Mutations in a nanobody against a Clostridium plasmid stabilization protein

The target is a plasmid stabilization protein from an unclassified Clostridium: MAKNKYTIKYTETFVNQFNNILKYFIYKLQNKIAAENLYEEVIKEIEKRSEYPESFEKYNSKKKRKNTYYRIYVKNYTIFYTIKDNAMEVRRILSSRRNFDKLI

The starting binder is a nanobody, numbered sequentially along its chain, as is the target: QVQLVESGGGLVQAGGSLRLSCGASGTDDSFVFMGWYRQASGKQRELVASIIEDDTFIYADSVKGRFTISRDNAKNTVYLQMNSLKPEDTAVYYCKALFMDDDYFEFYWGQGTQVTVSS

The two are predicted to dock like this:
């Protein structure tokens, strides 16, 4: 199976969300080790996914969207990305257990 | 075009010190998620030190207490102070940082600087 390596691009929204999660672990929970582990695992899994970004389950959104969203699960977080041309665009990181994700 | 350039590597005797620098060019001055990695011959690249926040740093267990990462935002430069060097610290040291490029952030790597620690 041929492998493709996509350029990885991060939106400002993702960067802000990820920083806020890391700050929460560092300052609110006072758990630098968890922040370190989360940082390394998130970046590693995104870079790993960039080799086969289209081979994974699409996120089925009830909203009309211009682009297909894909998901990466890391610990208790879900990372959302889209693909355009040869770029993997990493757009959001959200808690997988947040009521936002399911407001159900 | 964003470029990261490492400097400060060289040959040093065990117990000595070196200070590595990583400067950015071709960009505005917004560093995000920066760190130092190293790769010894025949081994995988490994994290050495990283800055999460201005006051929060990650260090590999093998360098804790000996290495210190820091940044100078005015010069858009990241440093690695390496003290009490050991032969097992011999490696090519790379700087990695996240920068805004156009409308997105992307990771960039430096070309590397060799550190050799003799017995």
């Amino acid at each position: 199976m041929a492998k493709n390596k996509y350029t990885i691009k991060y939106t400002e929204t993702f960067v802000n969300q990820f920083n806020n999660i890391l700050k929460y672990f560092i300052y609110k929970l006072q758990n630098k080790i968890a922040a370190e582990n989360l940082y390394e695992e998130v970046i590693k899994e995104i870079e790993k996914r960039s080799e086969y970004p289209e081979s994974f389950e699409k996120y089925n959104s009830k909203k009309k969207r211009k682009n297909t969203y894909y998901r990466i699960y890391v610990k208790n977080y879900t990372i959302f990305y889209t693909i355009k041309d040869n770029a993997m665009e990493v757009r959001r990181i959200l808690s997988s257990r947040r009521n936002f994700d399911k407001l159900i | 075009q964003v470029q990261l350039v490492e400097s400060g590597g060289g040959l040093v005797q065990a117990g000595g010190s070196l200070r590595l620098s990583c400067g950015a060019s071709g960009t505005d001055d917004s560093f995000v998620f920066m760190g130092w990695y190293r790769q010894a011959s025949g081994k995988q690249r490994e994290l050495v030190a990283s800055i999460i926040e201005d006051d929060t740093f990650i260090y590999a267990d093998s360098v804790k207490g000996r290495f210190t990462i820091s940044r100078d935002n005015a010069k858009n430069t990241v440093y690695l102070q390496m003290n009490s060097l050991k032969p097992e610290d011999t490696a090519v040291y790379y700087c990695k940082a996240l920068f805004m490029d156009d409308d997105y952030f992307e990771f960039y790597w430096g070309q590397g600087t060799q550190v050799t620690v003799s017995s």

All structures here are models, and the effects on binding are estimates drawn from them, untested by experiment.

1. Tyr104Asn, in the binder's CDR3 loop, is predicted to give a far poorer binder than its parent, the starting design. The tyrosine lies against target Lys9, Thr11 and Glu89 and hydrogen-bonds to Glu89. With asparagine, no reliable bound arrangement emerges. A small amide probably cannot cover the surface that the ring does, and Tyr104 stays.

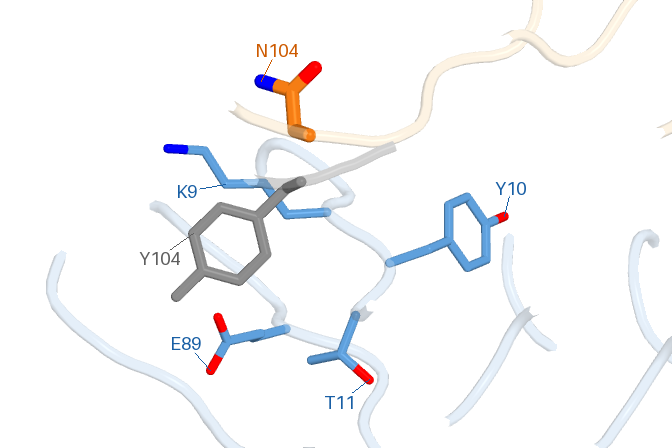
Tyr104Asn, with the old side chain in gray, the new one in orange, and target Lys9, Tyr10, Thr11 and Glu89 in blue. Throughout, dashed lines are the polar contacts of just the one model drawn; some don't hold up in repeat predictions, and the text doesn't count them.

2. The Glu106Asp variant, modeled with the target, appears to be a much weaker binder. Glu106 in CDR3 rests against target Lys9, whereas the aspartate variant cannot be placed with confidence. The mutation keeps the charge and removes one methylene group, so reach or backbone preference may matter here. The parent is kept.

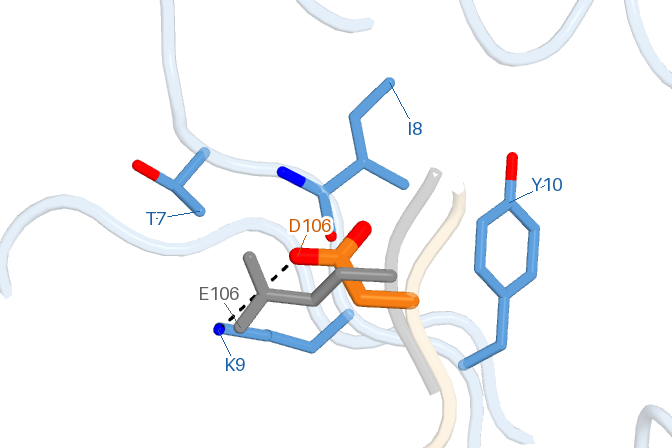
Glu106Asp beside target Thr7, Ile8, Lys9 and Tyr10.

3. For binding to the target, Thr56Ile in CDR2 is predicted to be inconsequential. Threonine touches target Ile26 and Lys32, while isoleucine touches Ile26 and Lys23. Binder Glu53 gains a hydrogen bond to target Asn19 and a salt bridge to Lys23, but binder Phe33 and Ile52 lose contact with target Leu22. The gains and losses may cancel, and the mutation is not adopted.

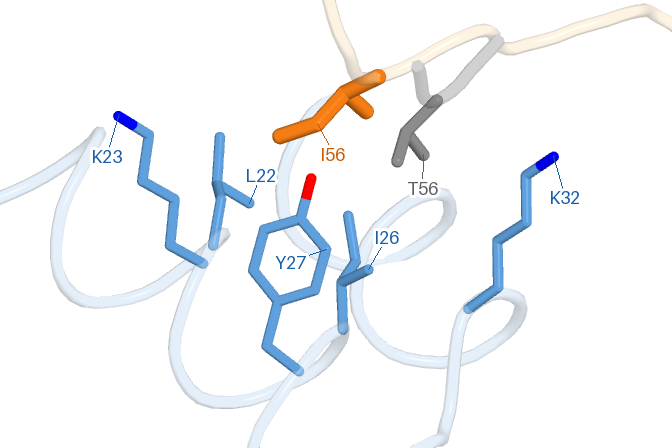
Thr56Ile with target Leu22, Lys23, Ile26, Tyr27 and Lys32.

4. For the Phe105Tyr variant, computed binding improves. Both residues join the CDR3 backbone to that of target Tyr10, a strand residue, by a hydrogen bond, and both lie against target Glu12 and Val15. Tyrosine also packs against Tyr10. That added contact may explain the gain, and a hydroxyl plausibly suits the polar surroundings of Glu12. This variant becomes the parent.

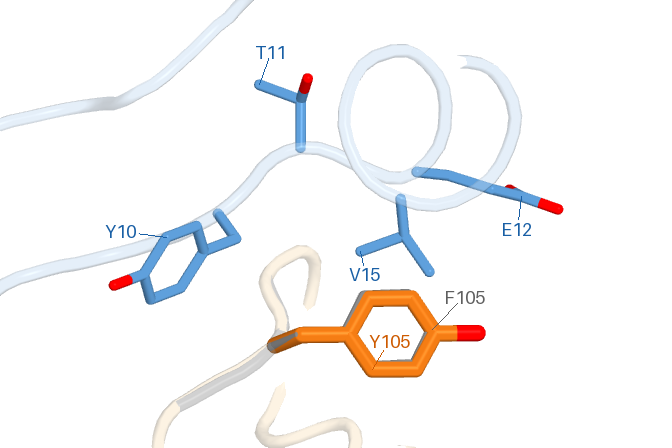
Phe105Tyr beside target Tyr10, Thr11, Glu12 and Val15.

5. Tyr104Phe is expected to leave the binder on par with the new parent. The ring still meets target Lys9, Tyr10, Thr11 and Glu89, but the hydrogen bond to Glu89 disappears with the hydroxyl. That bond seems to contribute little, as often happens when water can satisfy the same groups. Tyr104 is retained.

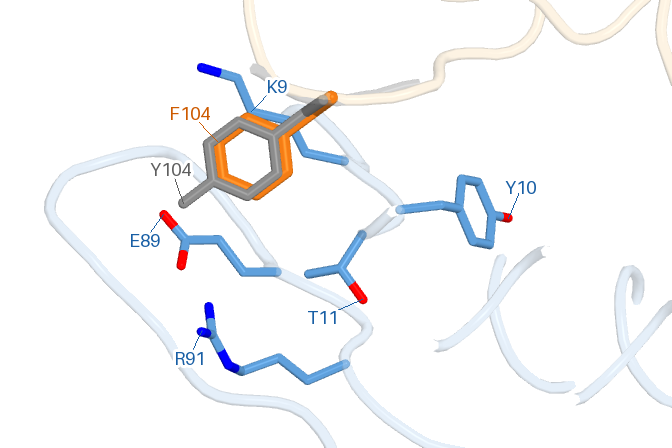
Tyr104Phe with target Lys9, Tyr10, Thr11, Glu89 and Arg91.

6. The Leu98Pro variant appears to be a weaker binder in the modeled complex. Leu98 in CDR3 sits against target Tyr10, while proline makes no lasting contact. Binder Leu47 and Ser50 gain contacts with target Tyr39, but others with target Leu22, Ile26 and Tyr10 lapse. Proline's shorter reach and constrained backbone could both contribute, and the mutation is dropped.

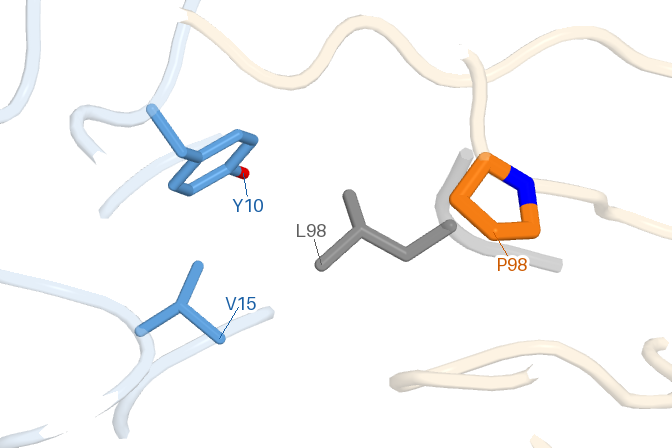
Leu98Pro near target Tyr10 and Val15.

7. For binding to the target, Glu53Val in CDR2 is predicted to be highly beneficial. Glutamate touches only target Lys23, whereas valine nestles against Leu22, Lys23 and Ile26. Binder Asp54 also gains a hydrogen bond to target Tyr27, although binder Leu47 and Ile52 lose target Glu40 and Leu22, respectively. Despite the lysine's charge, this helical patch seems to prefer a nonpolar partner, which can pack against the lysine's hydrocarbon stem and its aliphatic neighbors. Val53 joins Tyr105 in the parent.

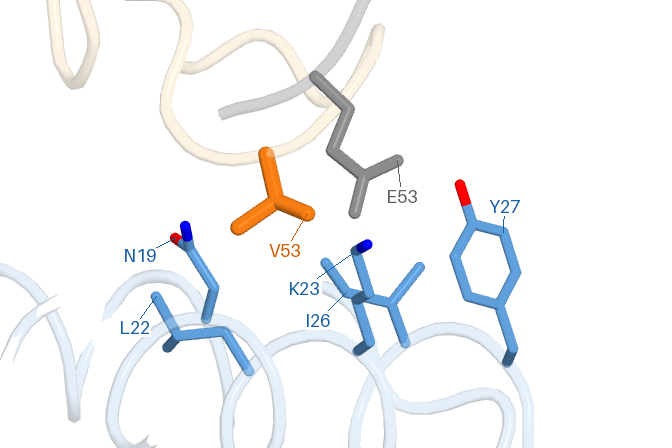
Glu53Val with target Asn19, Leu22, Lys23, Ile26 and Tyr27.

8. For Tyr104Phe, now made in the parent carrying Val53, predicted binding is essentially unchanged. The ring again keeps its contacts with target Lys9, Tyr10, Thr11 and Glu89 and loses the hydrogen bond to Glu89. The hydroxyl thus looks dispensable in both backgrounds, but removing it brings no gain, and tyrosine stays.

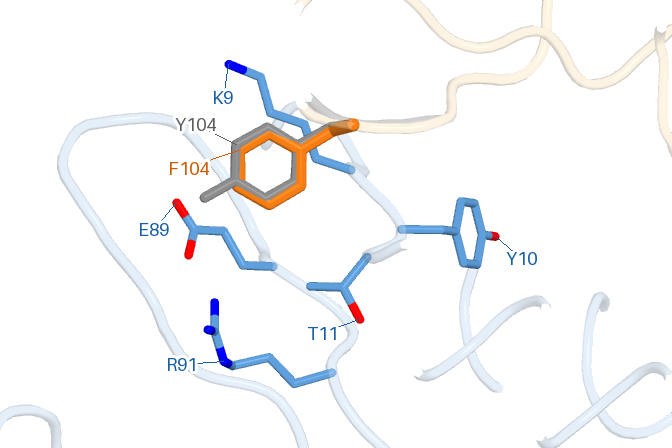
Tyr104Phe beside target Lys9, Tyr10, Thr11, Glu89 and Arg91.

9. Phe33Arg, in the binder's CDR1, is expected to give a poorer binder than the parent. Phenylalanine contacts the target's helical residues Phe18, Asn19, Leu22 and Tyr39. Arginine keeps Tyr39 and hydrogen-bonds to Asn19, but gives up Phe18 and Leu22. The polar bond apparently cannot make up for putting a flexible, charged chain on a largely hydrophobic surface. The parent stands.

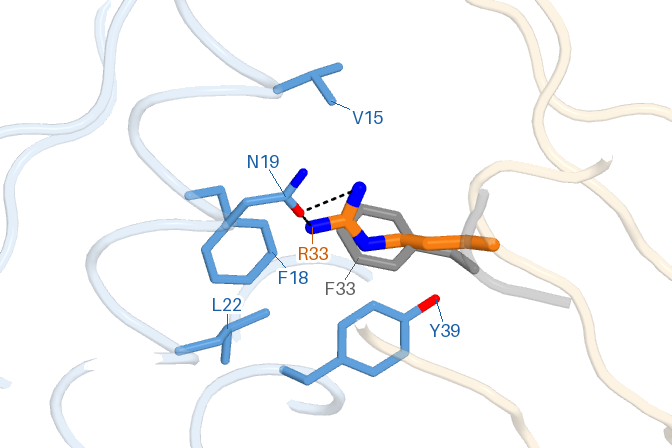
Phe33Arg with target Val15, Phe18, Asn19, Leu22 and Tyr39.

10. The Val53Asp variant, modeled with the target, seems a far weaker binder. Where valine covers target Leu22, Lys23 and Ile26, aspartate only grazes Lys23, and the hydrogen bond from binder Asp54 to target Tyr27 is lost. Both acidic residues seen at this position fare much worse than valine, suggesting that a carboxylate is costly to strip of water here. Val53 remains.

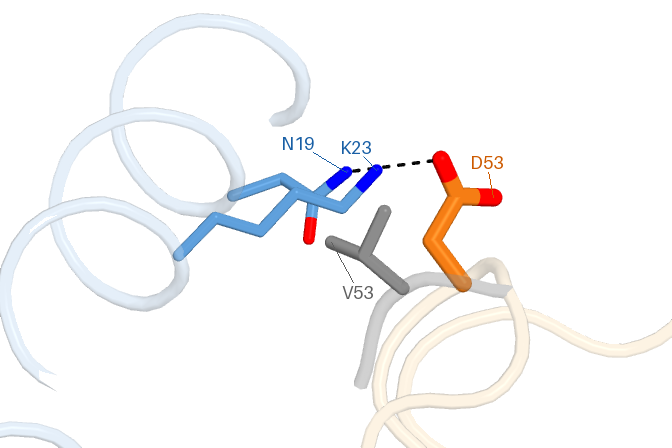
Val53Asp near target Asn19 and Lys23, with the parent superimposed on the variant's pose.

11. For binding to the target, Leu98Glu is predicted to be very harmful. Leucine offers a nonpolar surface to target Tyr10, while the glutamate variant yields no dependable model of the complex. Burying a charge at this contact is a plausible cause, though there are no new contacts to confirm it. Leu98 is kept.

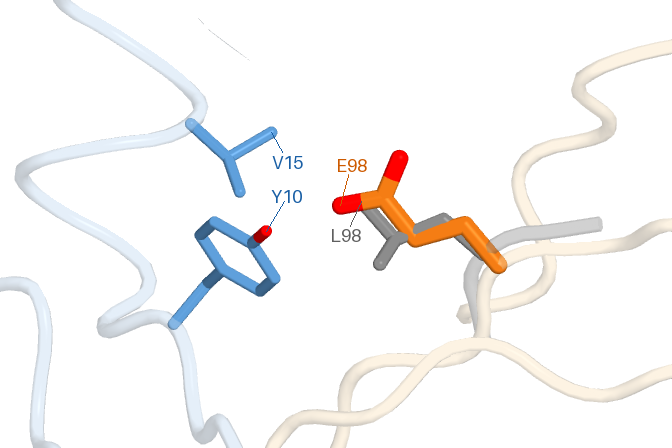
Leu98Glu near target Tyr10 and Val15, with the variant superimposed on the parent's pose.

12. For the Tyr104Trp variant, computed binding stays about the same. The indole touches target Lys9, Tyr10, Thr11 and Glu89 as tyrosine does, without the hydrogen bond to Glu89. Three aromatic residues now perform alike where asparagine does poorly, which points to a need for a broad ring with some freedom in size. The parent is unchanged.

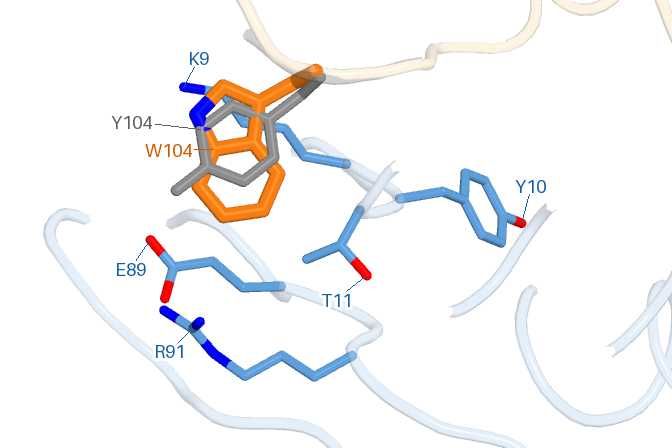
Tyr104Trp with target Lys9, Tyr10, Thr11, Glu89 and Arg91.

13. Tyr105Val is predicted to make a far poorer binder than the parent. Tyrosine lies against target Tyr10, Glu12 and Val15, but with valine the nanobody finds no convincing position. Valine could in principle form the same backbone hydrogen bond to Tyr10, so the ring's packing is probably needed to hold this segment in place. Tyr105 stays.

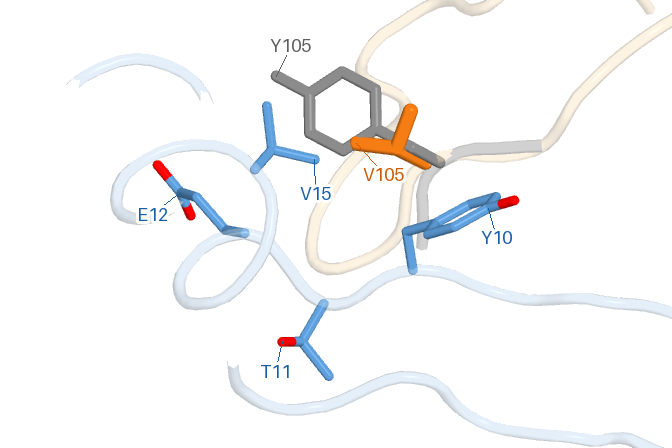
Tyr105Val beside target Tyr10, Thr11, Glu12 and Val15.

14. The modeled Phe33Ile variant appears to bind more weakly. Isoleucine retains target Tyr39 but loses Phe18, Asn19 and Leu22. Among other shifts, binder Asp54 trades its hydrogen bond to target Tyr27 for a salt bridge to Lys23. Hydrophobicity alone seems insufficient at position 33, where a branched chain lacks the span of a flat ring. The mutation is set aside.

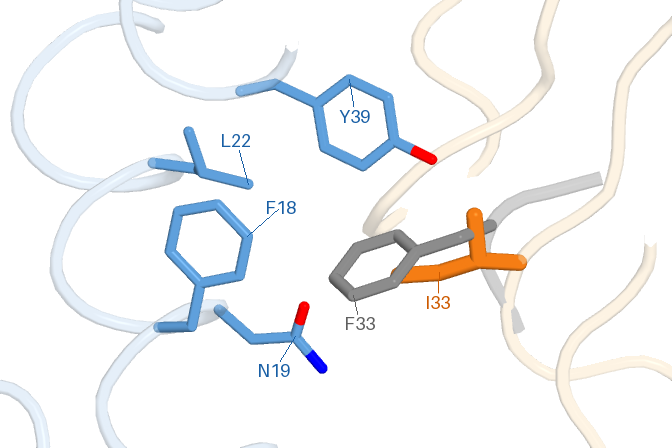
Phe33Ile with target Phe18, Asn19, Leu22 and Tyr39.

15. For binding to the target, Ile52Trp in CDR2 is computed to be severely harmful. In the parent, isoleucine touches target Glu36 and Tyr39. Tryptophan keeps Tyr39 and exchanges Glu36 for Leu22, while binder Phe33 loses target Phe18, Asn19 and Leu22. The bulky indole probably crowds that neighboring ring away from the helix. Ile52 is retained.

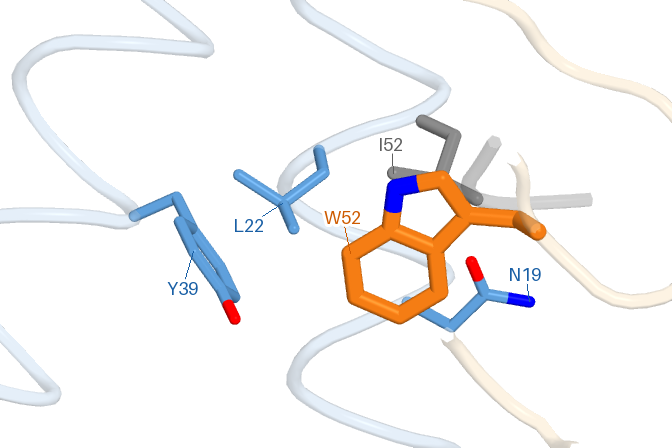
Ile52Trp near target Asn19, Leu22 and Tyr39, with the parent superimposed on the variant's pose.

16. For the Tyr105Lys variant, predicted binding deteriorates sharply. The ring that meets target Tyr10, Glu12 and Val15 is gone, and no trustworthy complex emerges. Lysine might have paired with Glu12, but its length and charge appear to replace an aromatic face no better than valine's compact shape does. The parent is kept.

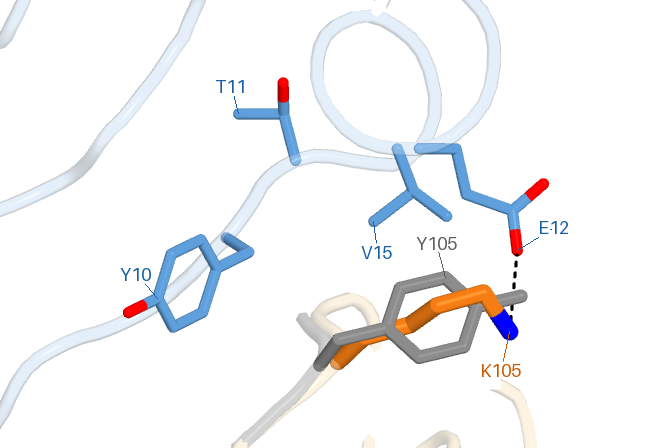
Tyr105Lys with target Tyr10, Thr11, Glu12 and Val15.

17. Leu98Tyr is expected to give a much poorer binder than the parent. Leucine contacts target Tyr10, and although a second ring could in principle stack there, the variant has no well-defined placement. The space may be too tight for tyrosine. Taken with proline and glutamate, this suggests that both the shape and the nonpolar character of leucine matter, and it stays.

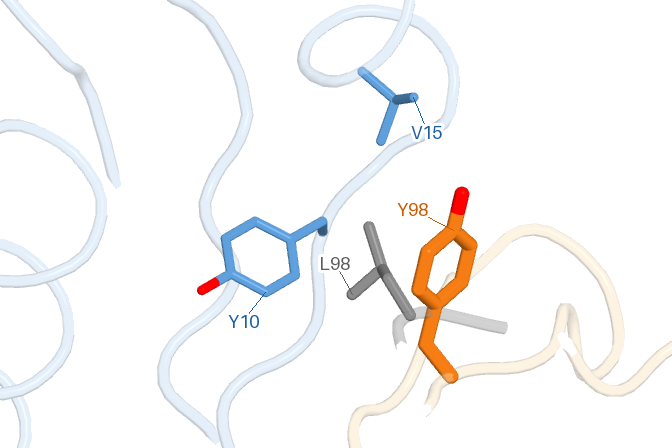
Leu98Tyr near target Tyr10 and Val15.

18. The Phe57Arg variant, modeled with the target, seems no different as a binder. Phe57 in CDR2 only brushes target Lys32 and Glu36. Arginine makes a backbone hydrogen bond with Lys32, and some packing is added elsewhere, with no evident benefit. Tolerance of so large a chemical change suggests a peripheral side chain. The mutation is not carried forward.

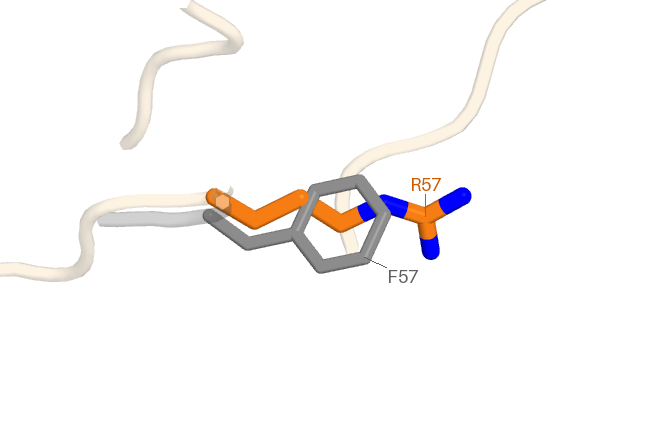
Phe57Arg, with no target residue close enough to be drawn.

19. For binding to the target, Phe33Tyr is predicted to be beneficial. The ring stays against target Phe18, Asn19 and Tyr39, and the residue gains a hydrogen bond to Asn19 while losing Leu22. Binder Leu47 and Val53 pick up target Glu40 and Asn19, respectively, and binder Tyr105 loses its packing against target Tyr10. Since arginine also bonds to Asn19 yet fares worse, the advantage probably lies in adding that bond while keeping the ring. The mutation is adopted.

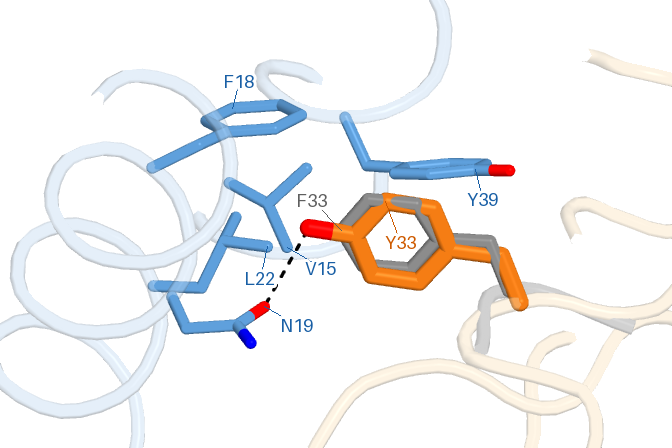
Phe33Tyr with target Val15, Phe18, Asn19, Leu22 and Tyr39.

The best design combines Phe33Tyr, Glu53Val and Phe105Tyr. Its interface is modeled with confidence, and it is predicted to bind far better than the starting nanobody.

Its sequence is: QVQLVESGGGLVQAGGSLRLSCGASGTDDSFVYMGWYRQASGKQRELVASIIVDDTFIYADSVKGRFTISRDNAKNTVYLQMNSLKPEDTAVYYCKALFMDDDYYEFYWGQGTQVTVSS

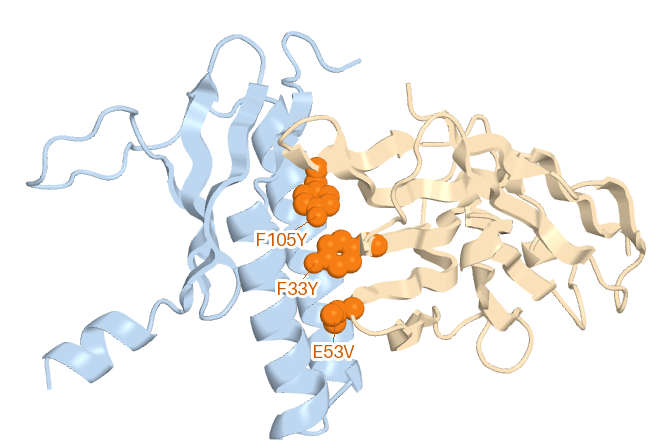
The final complex, with the target in pale blue, the binder in pale orange and the side chains that differ from the start as orange spheres.

Against this target, the predictions favor a binder that engages both the strand around Tyr10 and the adjoining helices. Along the strand, they favor aromatic residues at binder positions 104 and 105. Tyrosine, phenylalanine and tryptophan serve equally at 104, while tyrosine is the best of those tried at 105, where the backbone bonds to target Tyr10. Leucine is preferred at binder position 98, and glutamate over aspartate at 106.

On the helices, the predictions favor a ring at binder position 33, especially a tyrosine that touches target Phe18 and Tyr39 and bonds to Asn19. They also favor the small, nonpolar valine at binder position 53, against target Leu22 and Lys23. Binder positions 56 and 57 each tolerate the one mutation tried. The salt bridge from binder Lys96 to target Glu47 and the packing of binder Phe107 against target Tyr10 and Ile43 appear in both the starting and final models, but their importance is untested.

The predictions argue against replacing the binder's rings at 33, 104 or 105 with nonaromatic residues, placing an acid at 53 or 98, putting a bulky ring at 52 or 98, and introducing proline at 98. Overall, they appear to reward well-fitted packing more consistently than an extra hydrogen bond or a charge that looks complementary.